The target was the FAD-binding FR-type domain of human NADH-cytochrome b5 reductase-like protein.

Target sequence: ETFVAFCIIAMDRLTKDTYRVRFALPGNSQLGLRPGQHLILRGIVDDLEIQRAYTPISPANAEGYFEVLIKCYQMGLMSRYVESWRVGDTAFWRGPFGDFFYK

Starting antibody Fv, numbered sequentially along each chain: VH: EVQLVESGGGLVQPGGSLRLSCAASGFKIRGYLFNWVRQAPGKGLEWVGQIRNTPGGETTHYAESVKGRFTISRDDSKNSLYLQMNSLKTEDTAVYYCARYESTEEYSRLYWGQGTTVTVSS VL: DIVMTQTPLSLSVTPGQPASISCKSSQSLVDYFGDTYLNWVLQKPGQSPQRLIYEASKRDSGVPDRFSGSGSGTDFTLKISRVEAEDVGVYYCMQDLLTLTFGQGTKLEIK

Every structure and effect described here was computed by a prediction model rather than measured.

The first variant carried heavy-chain Ser103Gln, in CDR-H3, where the serine only grazed target Tyr73, Gln74 and Met75. The swap was predicted to be neutral, and the starting antibody remained the working design. Glutamine hydrogen-bonded to target Lys16 and Asp17, lay against Tyr73 and paired its backbone with that of Gln74. Polar groups must shed water to meet, which may have cancelled the benefit of these bonds.

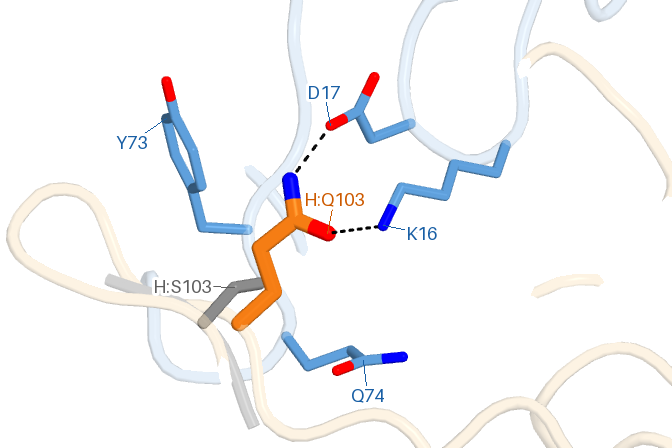
Heavy-chain Ser103Gln, with the old side chain in gray, the new one in orange, and target Lys16, Asp17, Tyr73 and Gln74 in blue. In every panel, a dashed line is a polar contact in that particular model; some don't hold up in repeat predictions, and the text doesn't count them.

Heavy-chain Arg52Phe replaced a CDR-H2 arginine that hydrogen-bonded to target Tyr19 and rested against target Arg13. The calculation favored it, and it entered the working design. The ring lay against Arg13 and Lys16, although the Tyr19 bond disappeared, as did one from heavy-chain Gln50 to Arg13. Phenylalanine probably relieved repulsion between the two arginines while offering a flat surface to the target's long basic side chains.

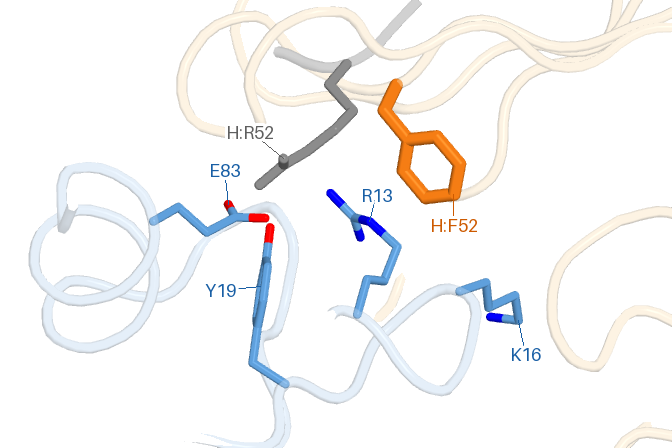
Heavy-chain Arg52Phe beside target Arg13, Lys16, Tyr19 and Glu83.

Next came heavy-chain Phe52Gly/Gly56Ala/Glu106Asp. Phe52 touched target Arg13 and Lys16, the Gly56 backbone hydrogen-bonded to Arg13, and Glu106 had no lasting target contact. The combination was predicted to be damaging and was dropped. Gly52 hardly reached Arg13, while Ala56 and Asp106 had no steady partner. Losing the ring was a plausible cause, though the swaps were not tested separately.

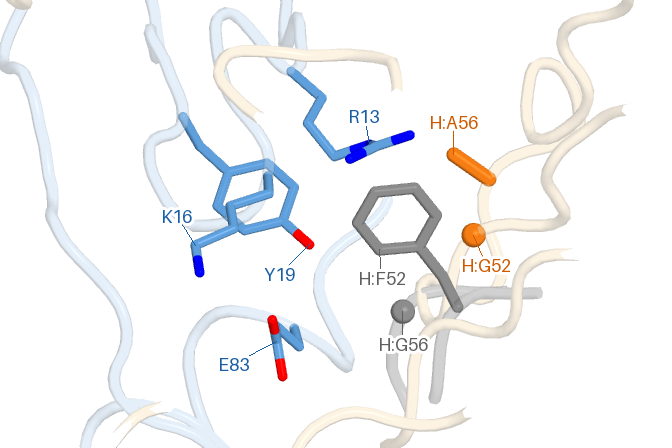
Heavy-chain Phe52Gly/Gly56Ala with target Arg13, Lys16, Tyr19 and Glu83.

Heavy-chain Gly31Thr was paired with light-chain Asp35Glu. The CDR-H1 glycine brushed target Gln74, and the CDR-L1 aspartate formed a salt bridge with target Lys71. The pair was predicted to be tolerated, but was not kept. Threonine hydrogen-bonded to Gln74, while glutamate preserved the bridge but approached the like-charged target Asp17. A small gain and a small penalty may have balanced.

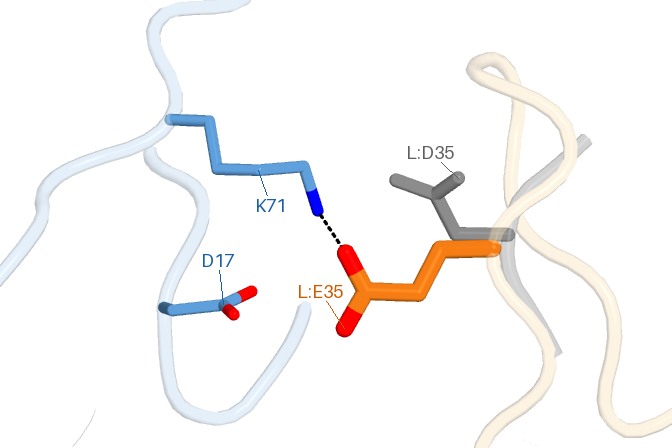
Light-chain Asp35Glu near target Asp17 and Lys71.

Another variant combined heavy-chain Ser103Ile with light-chain Leu97Lys. The serine made only glancing contacts, whereas the CDR-L3 leucine leaned on target Thr15 and shared a backbone hydrogen bond with target Lys16. This was predicted to be advantageous, and both swaps were carried forward. Isoleucine pressed against Lys16 and bonded backbone to backbone with target Gln74, while lysine retained the leucine's contacts. Heavy-chain Gly31 also gained a bond to Gln74, and heavy-chain Tyr101 met Lys16 again. A snugger fit around these two target residues may have helped, but this comparison could not apportion credit.

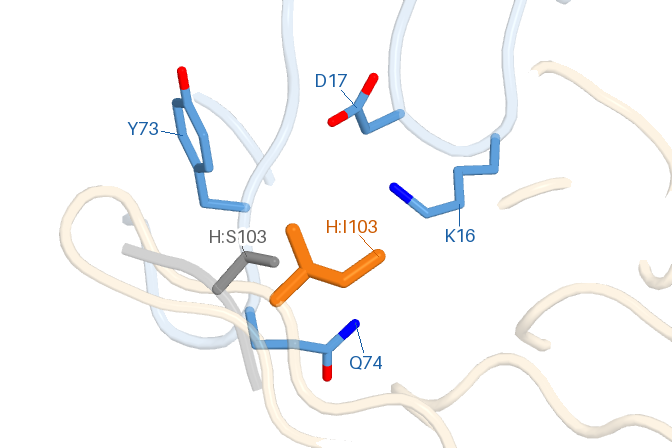
Heavy-chain Ser103Ile among target Lys16, Asp17, Tyr73 and Gln74.

Heavy-chain Pro55Tyr changed a CDR-H2 proline that skimmed target Glu83 and Arg86. Its predicted effect was neutral, so proline stayed. Tyrosine settled against target Arg80 and Glu83, but the bond from heavy-chain Gly31 to target Gln74 was lost, suggesting an even trade.

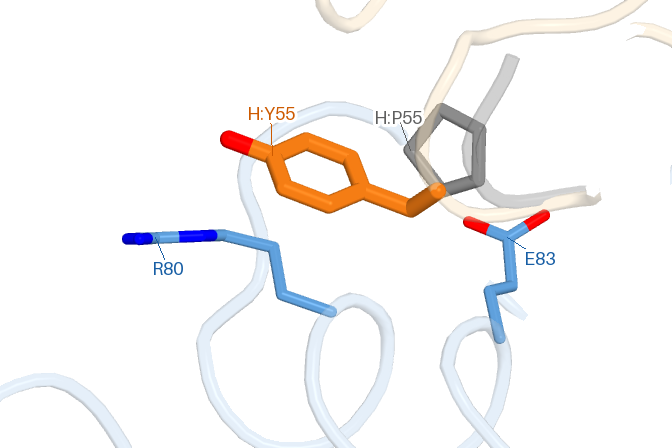
Heavy-chain Pro55Tyr with target Arg80 and Glu83.

Light-chain Lys97Leu restored the original residue where lysine touched target Thr15 and the backbone of target Lys16. The calculation disfavored it, and lysine was retained. Leucine kept the backbone bond but lost the Thr15 contact, and neighboring light-chain Asp96 lost its salt bridge to Lys16. This isolated a contribution from Lys97 in the earlier pair, perhaps through how it positioned the loop.

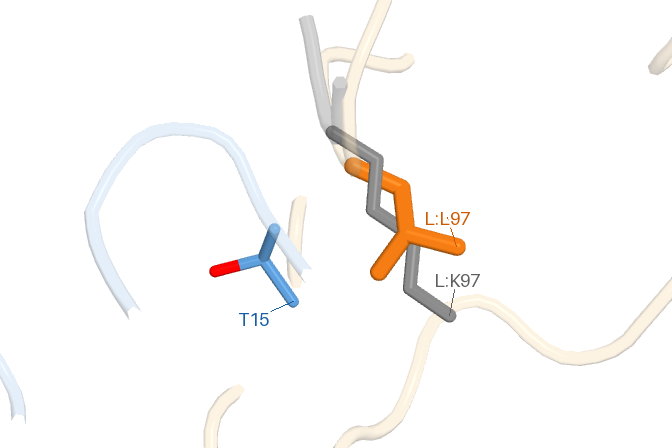
Light-chain Lys97Leu next to target Thr15.

Heavy-chain Phe52Asp put an acid in place of the ring lying against target Arg13 and Lys16. It was predicted to be deleterious and was set aside. Aspartate formed a salt bridge with Arg13 but did not reach Lys16, and hydrogen bonds from other heavy-chain residues to target Gln74 and Glu83 vanished. Broad contact with both basic residues apparently mattered more here than a complementary charge.

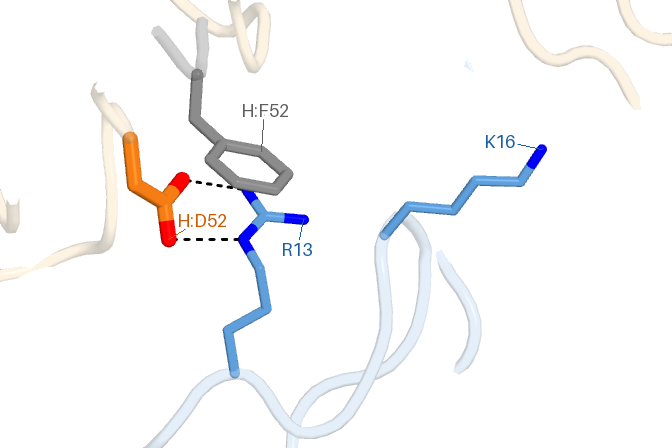
Heavy-chain Phe52Asp beside target Arg13 and Lys16.

Heavy-chain Gly56Tyr/Glu105Phe came together with light-chain Asp35Gly. Gly56 had lightly touched target Arg13, Tyr19 and Glu83. Glu105 had rested on target Tyr73 and formed a salt bridge with the target's own Arg52, while Asp35 bridged to target Lys71. The variant was predicted to be severely damaging and was discarded. The model could not place the antibody reliably, so no new contacts could be trusted. Removing both bridging acids could have been responsible, as could crowding at position 56.

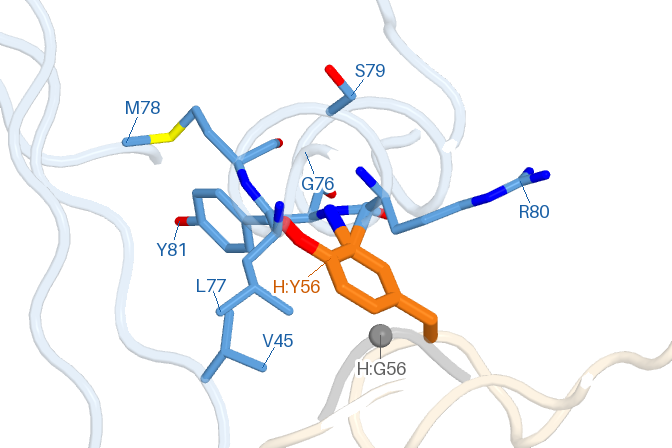
Heavy-chain Gly56Tyr, with the earlier binder superimposed on this variant's pose, shown with target Val45 and Gly76 through Tyr81.

Heavy-chain Pro55Asn/Gly56Arg was tried with light-chain Tyr32Met. Both heavy-chain residues sat loosely near target Glu83, and the tyrosine covered target Ile57 and Leu69. The calculation strongly disfavored the set, leaving the working design unchanged. Methionine kept the tyrosine's partners, and Asn55 made a backbone hydrogen bond with target Arg86. Arg56 reached target Met11, Glu83 and the Trp85 backbone, but also neared the positive Arg86. Meanwhile, heavy-chain Asn53 let go of Glu83, and heavy-chain Tyr101 of target Lys16. Proline and glycine have unusual backbone preferences, so replacing both may have strained the loop.

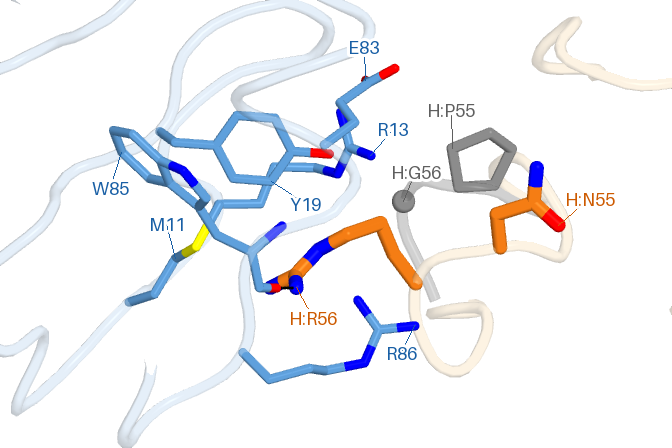
Heavy-chain Pro55Asn/Gly56Arg with target Met11, Arg13, Tyr19, Glu83, Trp85 and Arg86.

Heavy-chain Asn53Arg altered a CDR-H2 residue that hydrogen-bonded to target Glu83. Predicted to be damaging, it was not adopted. Arginine lay against Glu83 without forming a salt bridge and made backbone hydrogen bonds with target Arg13 and Tyr19. The loop seemed to shift to accommodate it, at the expense of the contact between heavy-chain Phe52 and target Lys16.

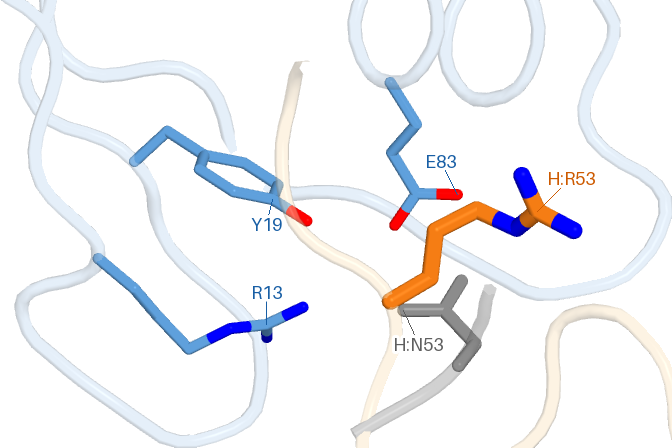
Heavy-chain Asn53Arg near target Arg13, Tyr19 and Glu83.

Heavy-chain Glu105Val replaced the CDR-H3 acid that paired with target Arg52 and touched target Tyr73. The predicted effect was deleterious, so glutamate stayed. Valine held on to Tyr73 but could not make the salt bridge, and CDR-H2 contacts rearranged, with heavy-chain Phe52 again leaving target Lys16. The bridge probably helped steady this particular design.

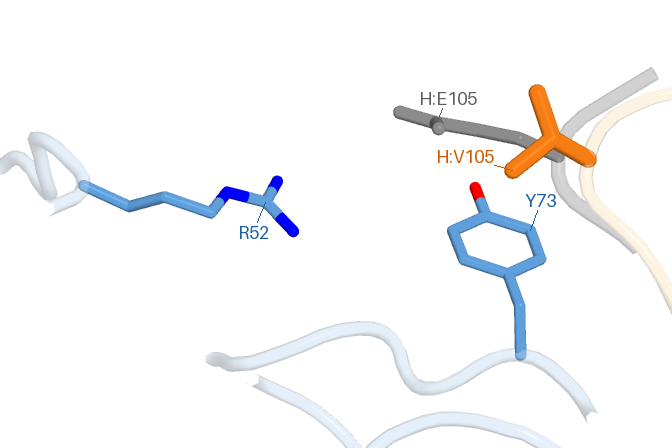
Heavy-chain Glu105Val with target Arg52 and Tyr73.

Heavy-chain Gly57Arg was combined with light-chain Lys97Gln/Leu100Asp. The glycine only just reached target Arg86, the lysine contacted target Thr15 and Lys16, and the leucine had no stable target partner. The set was predicted to be slightly beneficial and became the working design. Arg57 lay across target Met11 and Tyr19 and hydrogen-bonded to the backbones of target Glu83 and Trp85. Gln97 kept the backbone bond to Lys16, and Asp100 formed a salt bridge with that lysine as light-chain Asp96 lost its own. That exchange, and the nearness of Arg57 to the like-charged Arg86, may have limited a gain that could not be assigned to any one swap.

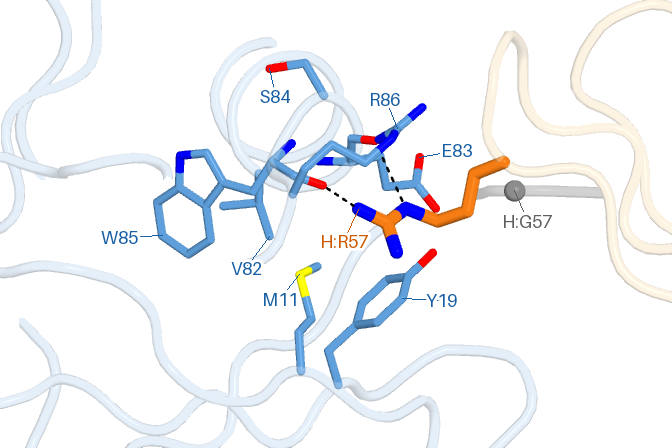
Heavy-chain Gly57Arg beside target Met11, Tyr19 and Val82 through Arg86.

Heavy-chain Glu105Ile was then paired with light-chain Gln97Tyr. By now the glutamate touched target Tyr73 without bridging to target Arg52, and the glutamine bonded to the backbone of target Lys16. The pair was predicted to be tolerated, and the working design stood. Both contacts survived, and tyrosine added one with target Thr15. With no salt bridge left to lose, a hydrophobic residue at 105 may have cost less than before, although the tyrosine could also have masked a loss.

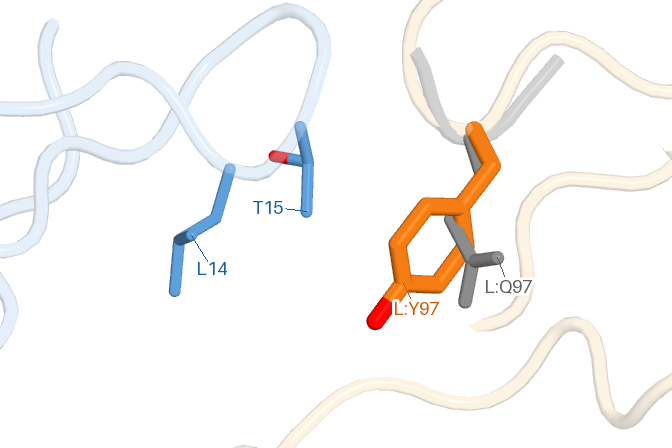
Light-chain Gln97Tyr next to target Leu14 and Thr15.

Heavy-chain Thr104Ile accompanied light-chain Leu98Trp. The threonine grazed target Tyr73 and Gln74, while the leucine nestled against target Arg13 and Thr15 and made a backbone hydrogen bond with target Lys16. This variant was predicted to be highly deleterious and was dropped. Isoleucine remained peripheral. Tryptophan spread over target Arg13, Leu14 and Thr15 but lost the bond to Lys16, which also parted from heavy-chain Leu33 and Gln50. The bulky ring may have disturbed the fit around Lys16, though it was not tested alone.

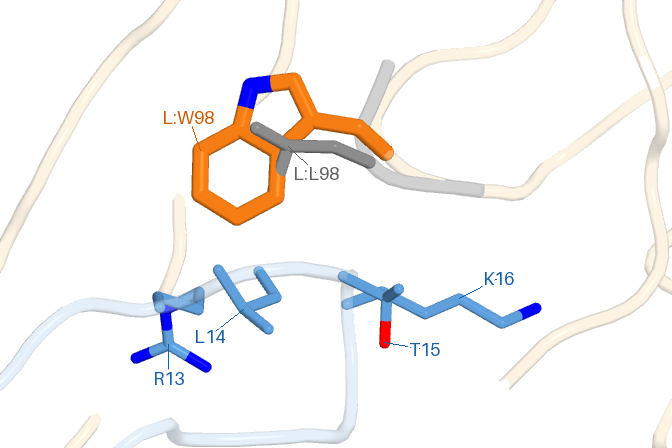
Light-chain Leu98Trp with target Arg13, Leu14, Thr15 and Lys16.

The best design overall carried heavy-chain Arg52Phe/Gly57Arg/Ser103Ile and light-chain Leu97Gln/Leu100Asp. The calculation strongly favored it over the starting antibody and modelled its interface with confidence.

Final sequence: VH: EVQLVESGGGLVQPGGSLRLSCAASGFKIRGYLFNWVRQAPGKGLEWVGQIFNTPGRETTHYAESVKGRFTISRDDSKNSLYLQMNSLKTEDTAVYYCARYEITEEYSRLYWGQGTTVTVSS VL: DIVMTQTPLSLSVTPGQPASISCKSSQSLVDYFGDTYLNWVLQKPGQSPQRLIYEASKRDSGVPDRFSGSGSGTDFTLKISRVEAEDVGVYYCMQDQLTDTFGQGTKLEIK

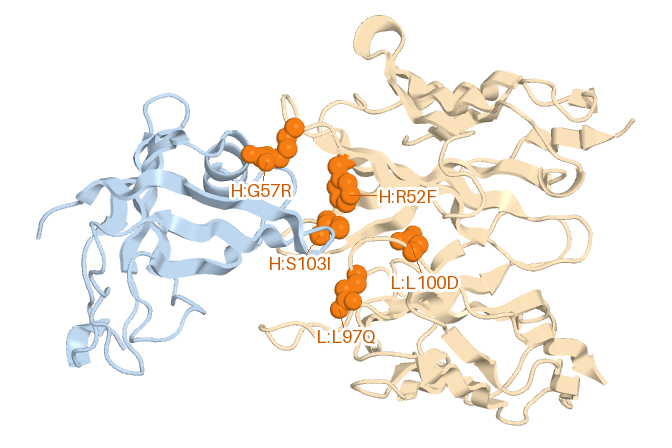
The whole final complex, with the target in pale blue, the antibody in pale orange and side chains that differ from the start as orange spheres.

The predictions favored a binder that surrounded target Lys16. Heavy-chain Leu33, Phe52, Tyr101 and Ile103 supplied hydrophobic and aromatic surfaces, heavy-chain Gln50 a hydrogen bond, light-chain Asp100 a negative charge, and light-chain positions 97 and 98 backbone bonds. At heavy-chain 52, an aromatic ring spanning target Arg13 and Lys16 was preferred to either charge. Light-chain 97 kept its backbone bond with varied side chains, though lysine was favored over leucine.

Around that center, the favored design met target Lys71 with light-chain acids at 31 and 35 and a hydrogen bond from Tyr37, and covered target Ile57 and Leu69 with light-chain aromatics at 32 and 33. The heavy chain held target Gln74 through backbone bonds and reached target Met11 and Tyr19 with a long arginine at 57.

The predictions argued against arginine at heavy-chain 53 and against removing an acid engaged in a salt bridge. Less certainly, because other swaps came along, they argued against replacing heavy-chain Gly56 or enlarging light-chain Leu98. Extra contacts at the edge often brought no computed benefit, and several disfavored variants gained them while loosening the fit around target Lys16.